Interviewer: The target is a DUF427 domain-containing protein from Actinomycetes: MRDGYVVTWHGREYDAAPDGENVRIYAPEPGDGFEEARPGRYVRVLEPGEFGDLVYVRTTCSWRGEPFIVLAEADSWLRLEYTGGRAPVAHGLGLEEFDFGVYQGWAPAHEVTDLYEHRV

The starting design is a 64-residue minibinder: NEDRDKLLELLRLSFRDFRKMMKMEIDVLEEKGTEESKEEIEEVKEIYEEVAAVFNEMLQELQQ

Predicted complex (target, then binder):
Amino acid sequence: MRDGYVVTWHGREYDAAPDGENVRIYAPEPGDGFEEARPGRYVRVLEPGEFGDLVYVRTTCSWRGEPFIVLAEADSWLRLEYTGGRAPVAHGLGLEEFDFGVYQGWAPAHEVTDLYEHRV
Amino acid sequence: NEDRDKLLELLRLSFRDFRKMMKMEIDVLEEKGTEESKEEIEEVKEIYEEVAAVFNEMLQELQQ
């Protein structure tokens, strides 16, 4: 499940981030031309012409009858952000207010339905 | 009504996408780690605050 920019380079999709006209791609392992940004995170900068389409990807789902975006996955848990916009509903679900109007929480992956990856 | 609900959903997703893009920009600037990029991070945070306030106002207006 992906959340953010993705680019295809040499037949493989990488998590990516725009950097001006360039694109930074990320890998969990070392490789030719990759530099370690930190343990377990390697970055390579690609110039225009070296990469394919830069695509924004968002994964949506349903949990307990409400709409969410999937932020992350850890073991059998998904980190979800509520998109229903109803603070009393978010509180009733036991979600944490991470920022003004931003409600997040962990949900068991098997309780989540309607997982769909959108290319925005 | 259905049109308002669809607009609310679109606005929330747009705001979420905006928040993600701003965080990604800050993450890139932190990876670069220059004094110039540190100043840029503060500018991005200020822009985020201003735009977030506008989004929150629009969301509140549509929920009345």
């Amino acid at each position: 499940m992906r959340d953010g920019y993705v680019v295809t380079w040499h037949g493989r999709e990488y998590d990516a981030a725009p950097d001006g006209e360039n694109v930074r791609i990320y890998a969990p392992e070392p490789g030719d031309g990759f530099e370690e940004a930190r343990p377990g995170r390697y970055v390579r900068v690609l110039e225009p012409g070296e990469f394919g389409d830069l695509v924004y990807v968002r994964t949506t789902c349903s949990w307990r009858g409400e709409p969410f975006i999937v932020l992350a996955e850890a073991d059998s848990w998904l980190r979800l952000e509520y998109t229903g916009g109803r603070a009393p509903v978010a509180h009733g679900l036991g979600l944490e207010e991470f920022d003004f109007g931003v409600y997040q929480g962990w949900a068991p992956a098997h309780e989540v339905t309607d997982l769909y990856e959108h290319r925005v | 009504n259905e049109d308002r609900d669809k607009l609310l959903e679109l606005l929330r997703l747009s705001f979420r996408d905006f928040r993600k893009m701003m965080k990604m920009e800050i993450d890139v600037l932190e990876e670069k780690g220059t004094e110039e990029s540190k100043e840029e991070i503060e500018e991005v945070k200020e822009i985020y605050e201003e735009v977030a306030a506008v989004f929150n106002e629009m969301l509140q207006e549509l929920q009345q």

Where do they meet?

Designer: The binder's first helix lies across the target's strands, pairing with charged residues such as Asp3, Arg24, Arg41 and Glu81. Its second helix reaches the target loops carrying Gly85 and Phe100. The structures are computed, so every effect on binding is a prediction, not a measurement.

Interviewer: With the start as our reference, what does glutamine in place of the binder's Asn56 do?

Designer: It is predicted to strengthen binding. Asparagine, on the second helix, only rests against the target's Phe100. Glutamine keeps that contact and adds hydrogen bonds to Asp99 and the Phe100 backbone, probably because its amide reaches one carbon farther. This mutant becomes the reference.

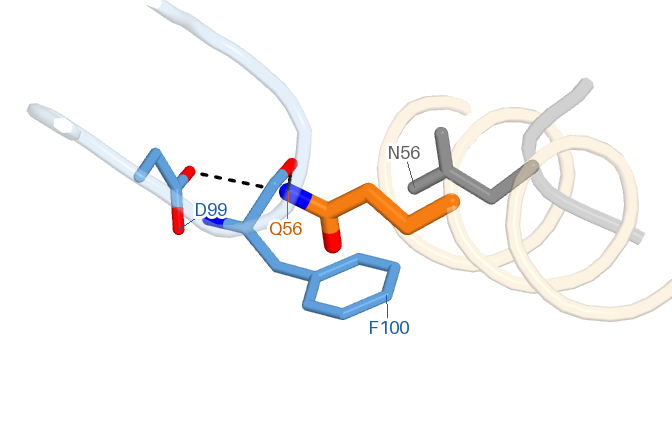
Glutamine (orange) in place of Asn56 (gray), with the target's Asp99 and Phe100 in blue. These views use one predicted model apiece and draw its polar contacts as dashes; the text follows the consensus of the predictions, so the two can differ.

Interviewer: And methionine in place of Asp5?

Designer: Predicted affinity falls sharply. Aspartate, early in the first helix, just grazes the target's Gly85 and Arg86, while methionine finds no lasting contact. The binder's Leu8, Glu9 and Arg12 also lose some packing. A negative charge near Arg86 may help position this end of the helix.

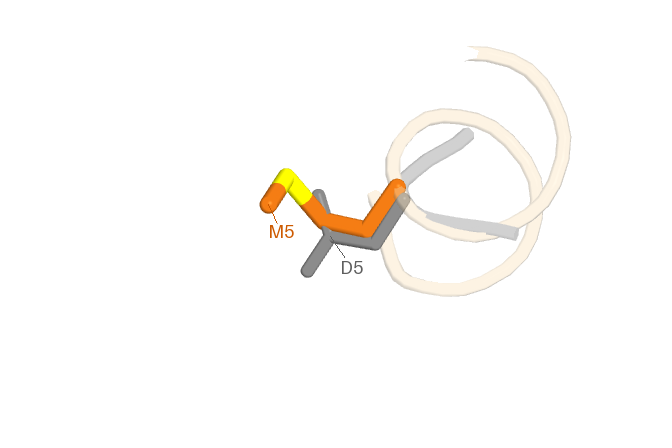
Methionine in place of Asp5, with the earlier binder overlaid on the new pose.

Interviewer: What about isoleucine in place of Arg16, with glutamate in place of Val28?

Designer: That mutant scores far below the reference and cannot be placed reliably on the target. Arg16 had paired with the target's Asp3 and lain against Ile69 and Leu71, while Val28 touched its Asp19 and Arg24. Isoleucine cannot form a salt bridge, and glutamate might repel Asp19, but either replacement could be responsible.

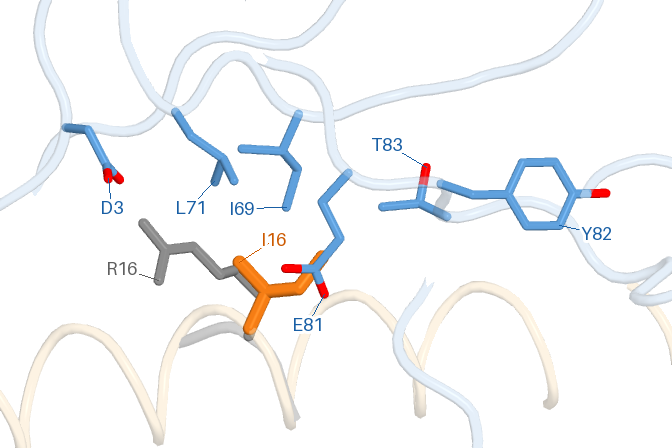
Isoleucine in place of Arg16, overlaid on the reference pose near the target's Asp3, Ile69, Leu71 and Glu81.

Interviewer: How does histidine in place of Gln56 fare?

Designer: It is expected to hurt badly. Histidine still touches the target's Phe100, but both hydrogen bonds disappear, along with some packing early in the first helix. Its rigid ring presumably cannot put polar atoms where the flexible amide does.

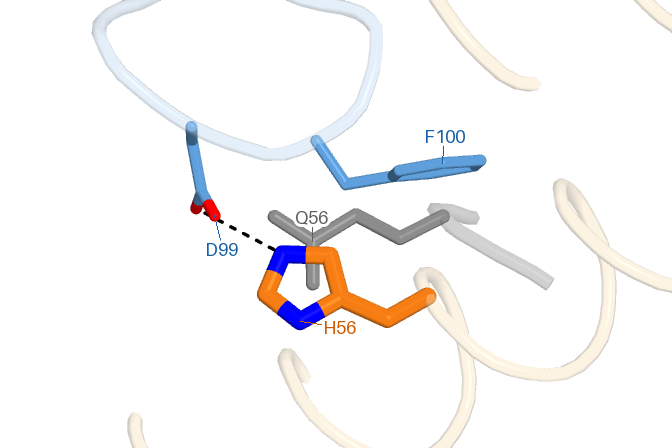
Histidine in place of Gln56, beside the target's Asp99 and Phe100.

Interviewer: Take tyrosine in place of Phe15, together with arginine in place of Gln63.

Designer: The pair is predicted to diminish binding. Tyrosine keeps phenylalanine's contact with the target's Val102 and adds a hydrogen bond to Asp99. Arginine, like glutamine, only brushes the target's Ala87. The binder's Arg12 and Arg16 gain hydrogen bonds too, but Leu8 and Glu9 lose their packing on the target's Gly85 and Gly84. That loss may outweigh the gains, though the contacts don't settle it.

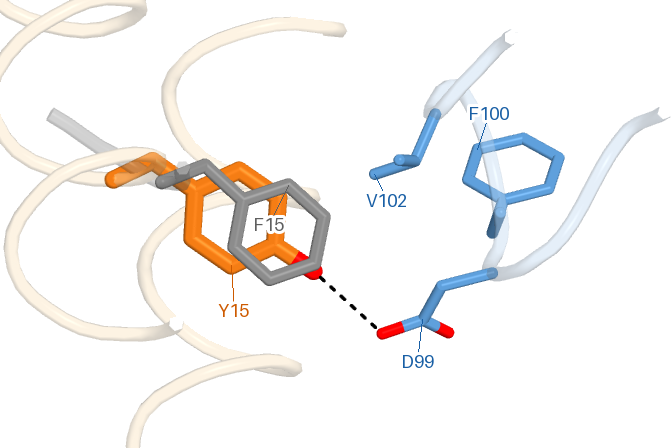
Tyrosine in place of Phe15, with the target's Asp99, Phe100 and Val102.

Interviewer: What happens with glutamine in place of Leu8?

Designer: Predicted affinity falls. Leucine sits against the target's Gly85, which glutamine hardly reaches. Glycine leaves its backbone exposed, and a nonpolar side chain seems to cover that surface better.

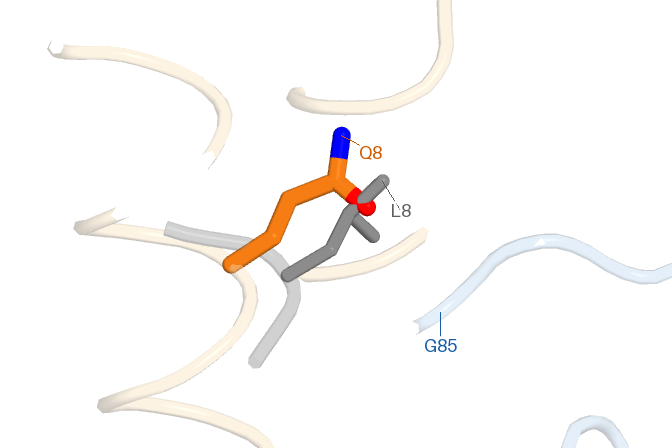
Glutamine in place of Leu8, near the target's Gly85.

Interviewer: And isoleucine in place of Gln56?

Designer: It scores below the reference. Packing against the target's Phe100 survives, but a hydrocarbon side chain cannot make glutamine's two hydrogen bonds. No other contact changes, which suggests those bonds matter.

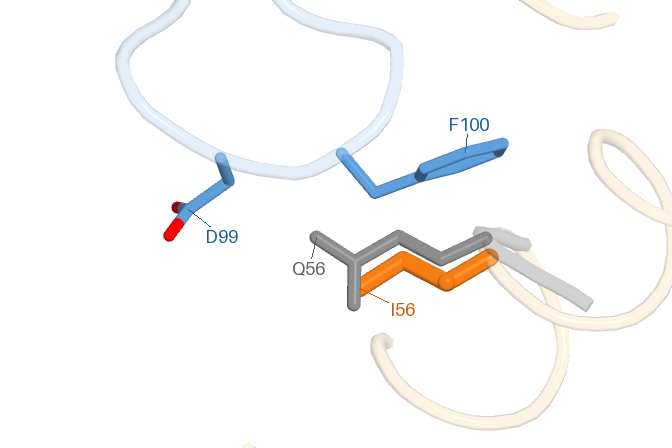
Isoleucine in place of Gln56, with the target's Asp99 and Phe100.

Interviewer: What does glutamate in place of Met21 do?

Designer: It is predicted to weaken binding greatly, leaving no trustworthy bound arrangement. In the reference, this first-helix methionine leans on the target's Tyr56. A carboxylate may be costly beside that ring, where it could lose water without gaining a partner.

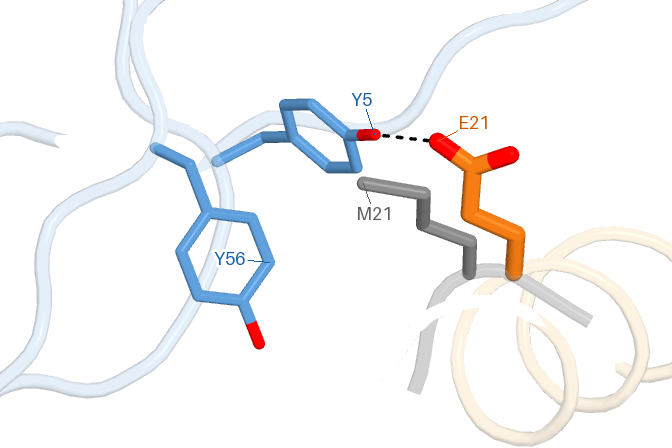
Glutamate in place of Met21, with the target's Tyr5 and Tyr56.

Interviewer: How about alanine in place of Glu9?

Designer: That is expected to help. Both residues nestle against the target's Gly84, and the binder's Arg12 and Met21 each lose a contact, so the contacts don't explain the gain. Alanine favors helices, and its small size may suit a close approach to the loop. The reference now carries Ala9 and Gln56.

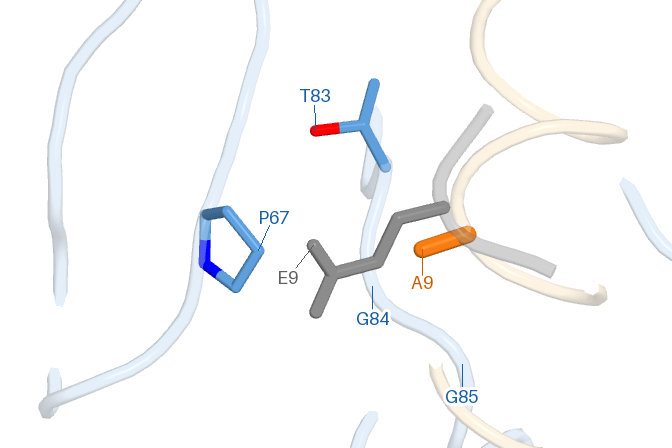
Alanine in place of Glu9, with the target's Pro67, Thr83, Gly84 and Gly85.

Interviewer: What about serine in place of Arg12, plus tyrosine in place of Arg16?

Designer: Predicted affinity rises. Arg12 hydrogen-bonded to the target's backbone at Gly84 and Gly101, whereas serine bonds to it at Tyr82 and touches Thr83. Tyrosine gives up arginine's salt bridges to the target's Asp3 and Glu81, but hydrogen-bonds to Asp3 and still covers Ile69, Leu71 and Glu81. A ring plausibly suits that partly nonpolar patch, though neither replacement can be credited alone.

Elsewhere, the binder's Asp5 gains a salt bridge to the target's Arg86. Its Gln56 and Gln63 gain bonds to the target's backbone, while its Asp17 loses a hydrogen bond and Leu59 loses packing. Both replacements join the reference.

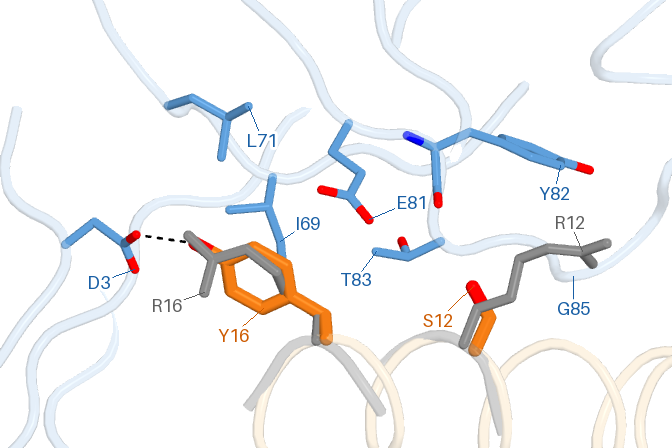
Serine in place of Arg12 and tyrosine in place of Arg16, with target residues including Asp3, Ile69, Leu71, Tyr82 and Thr83.

Interviewer: And glutamine in place of Ala9, with tryptophan in place of Gln63?

Designer: Together they are expected to hurt. Ala9 sits close enough to the target's Gly84 for a hydrogen bond between backbones, while glutamine touches Pro67 instead. Tryptophan rests on the target's Pro88 but gives up bonds to the backbone of Gly85 and Ala87. Both trade hydrogen bonds for new packing, and either could account for the drop.

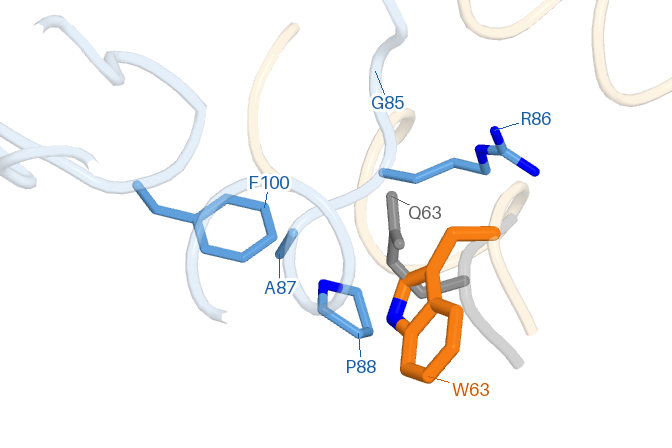
Tryptophan in place of Gln63, near the target's Gly85, Ala87 and Pro88.

Interviewer: How does glutamate in place of Leu8 compare?

Designer: It scores far below the reference. Glutamate still lies against the target's Gly85, and only the bond from the binder's Gln63 to the target's Ala87 is lost, which hardly explains so large a fall. Taken with the glutamine mutant, it suggests position 8 prefers a nonpolar side chain.

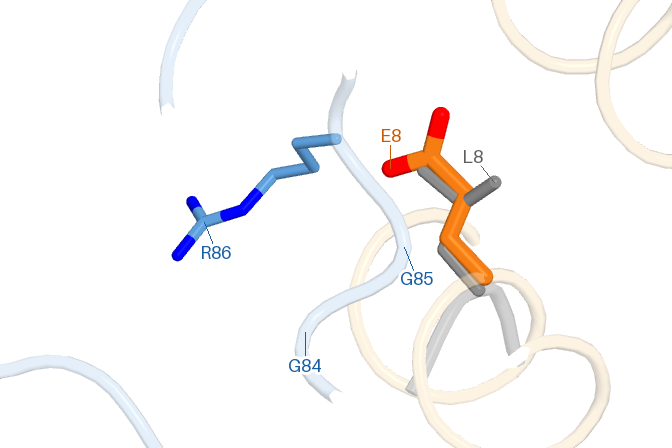
Glutamate in place of Leu8, beside the target's Gly84, Gly85 and Arg86.

Interviewer: What about tyrosine in place of Gln56?

Designer: Predicted affinity falls steeply. The ring meets the target's Phe100, but the bonds to Asp99 and the Phe100 backbone vanish. Tyrosine's hydroxyl apparently cannot stand in for the amide.

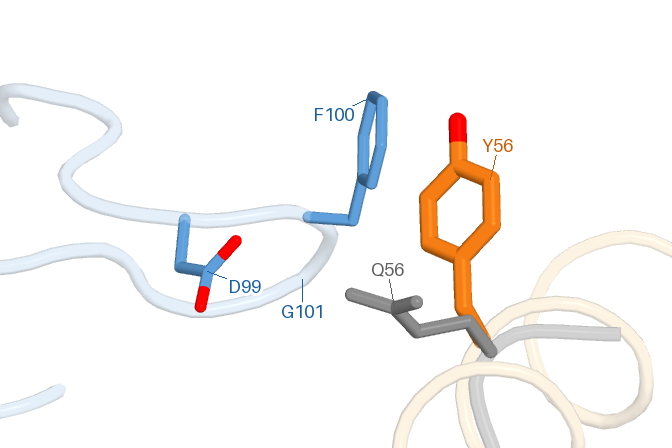
Tyrosine in place of Gln56, with the target's Asp99, Phe100 and Gly101.

Interviewer: And arginine in place of Met21?

Designer: Predicted binding is essentially unchanged, so methionine stays. In this reference it only skims the target's Tyr5, as does arginine. The trouble with glutamate may therefore lie in its negative charge or shorter reach, although that mutant had a different reference.

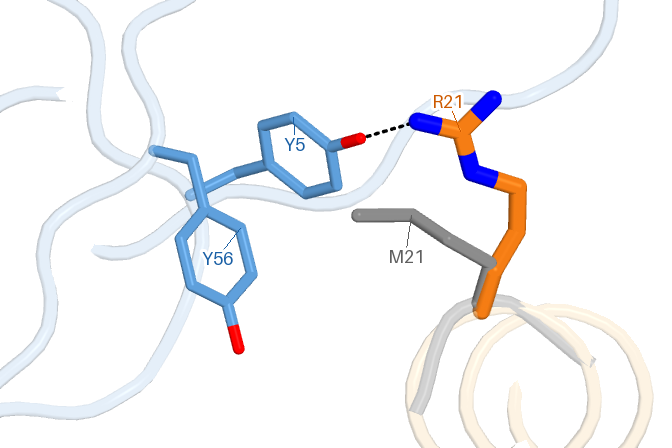
Arginine in place of Met21, near the target's Tyr5 and Tyr56.

Interviewer: What does arginine in place of Glu31 do?

Designer: It is predicted to diminish binding severely, and no dependable pose emerges. Glu31, late in the first helix, forms salt bridges with the target's Arg24 and Arg41 and hydrogen-bonds to Tyr26. Reversing its charge likely turns that attraction into repulsion.

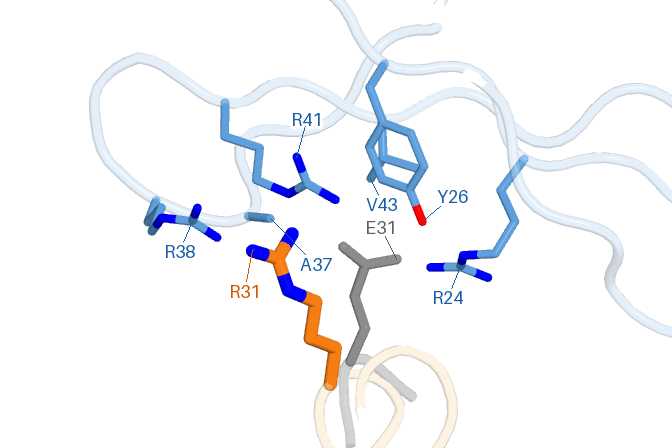
Arginine in place of Glu31, overlaid on the reference pose near the target's Arg24, Tyr26 and Arg41.

Interviewer: And aspartate in place of Arg19, with tryptophan in place of Gln56?

Designer: This mutant scores far below the reference, and its placement is uncertain. Arg19 had paired with the target's Glu81 and touched Val102, so aspartate would probably set acid against acid. Tryptophan removes the amide that bonded to the target's Asp99 and Phe100. The two effects cannot be separated.

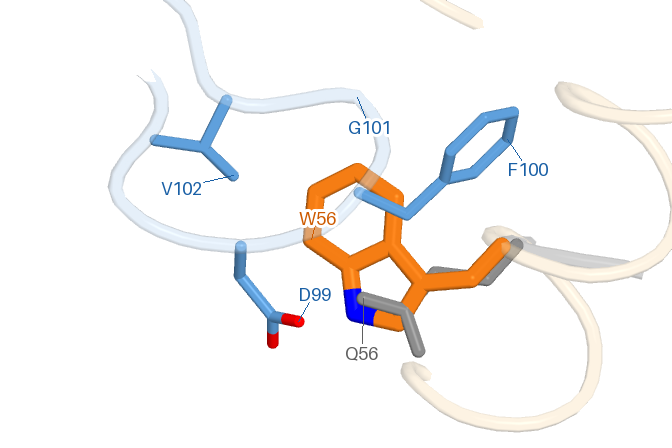
Tryptophan in place of Gln56, overlaid on the reference pose with the target's Asp99, Phe100, Gly101 and Val102.

Interviewer: Which design ranks highest overall?

Designer: The one with Ala9, Ser12, Tyr16 and Gln56, whose predicted binding is far stronger than the start's: NEDRDKLLALLSLSFYDFRKMMKMEIDVLEEKGTEESKEEIEEVKEIYEEVAAVFQEMLQELQQ

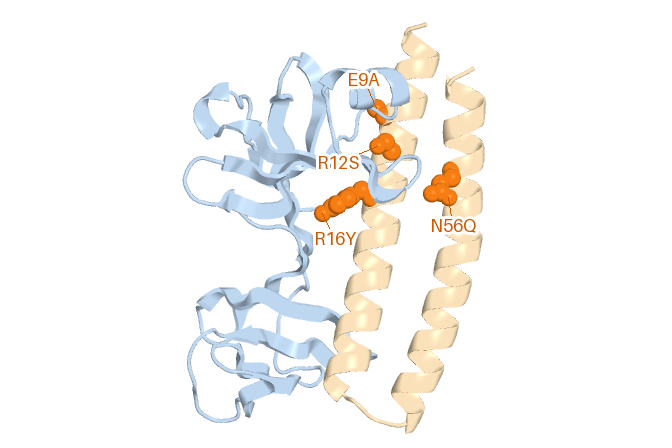
The final complex, with the target pale blue, the binder pale orange and side chains that differ from the start as orange spheres.

Interviewer: So what does this target want from a binder?

Designer: The predictions favor matched charges along the first helix: the binder's Asp5, Asp17 and Glu31 facing target arginines, and its Arg19, Lys20 and Lys32 facing target acids. Its Phe15, Met24 and Val28 supply nonpolar packing. At the target's glycine loop, they favor a nonpolar Leu8 and a small Ala9, with Ser12 and Tyr16 as a pair alongside. On the second helix, Gln63 bonds to that loop's backbone, and position 56 does best with glutamine, whose amide reaches the target's Asp99 and Phe100.

They argue against methionine at binder position 5, polar residues at 8, glutamate at 21, a positive charge at 31, and side chains at 56 that keep the packing but lose the hydrogen bonds.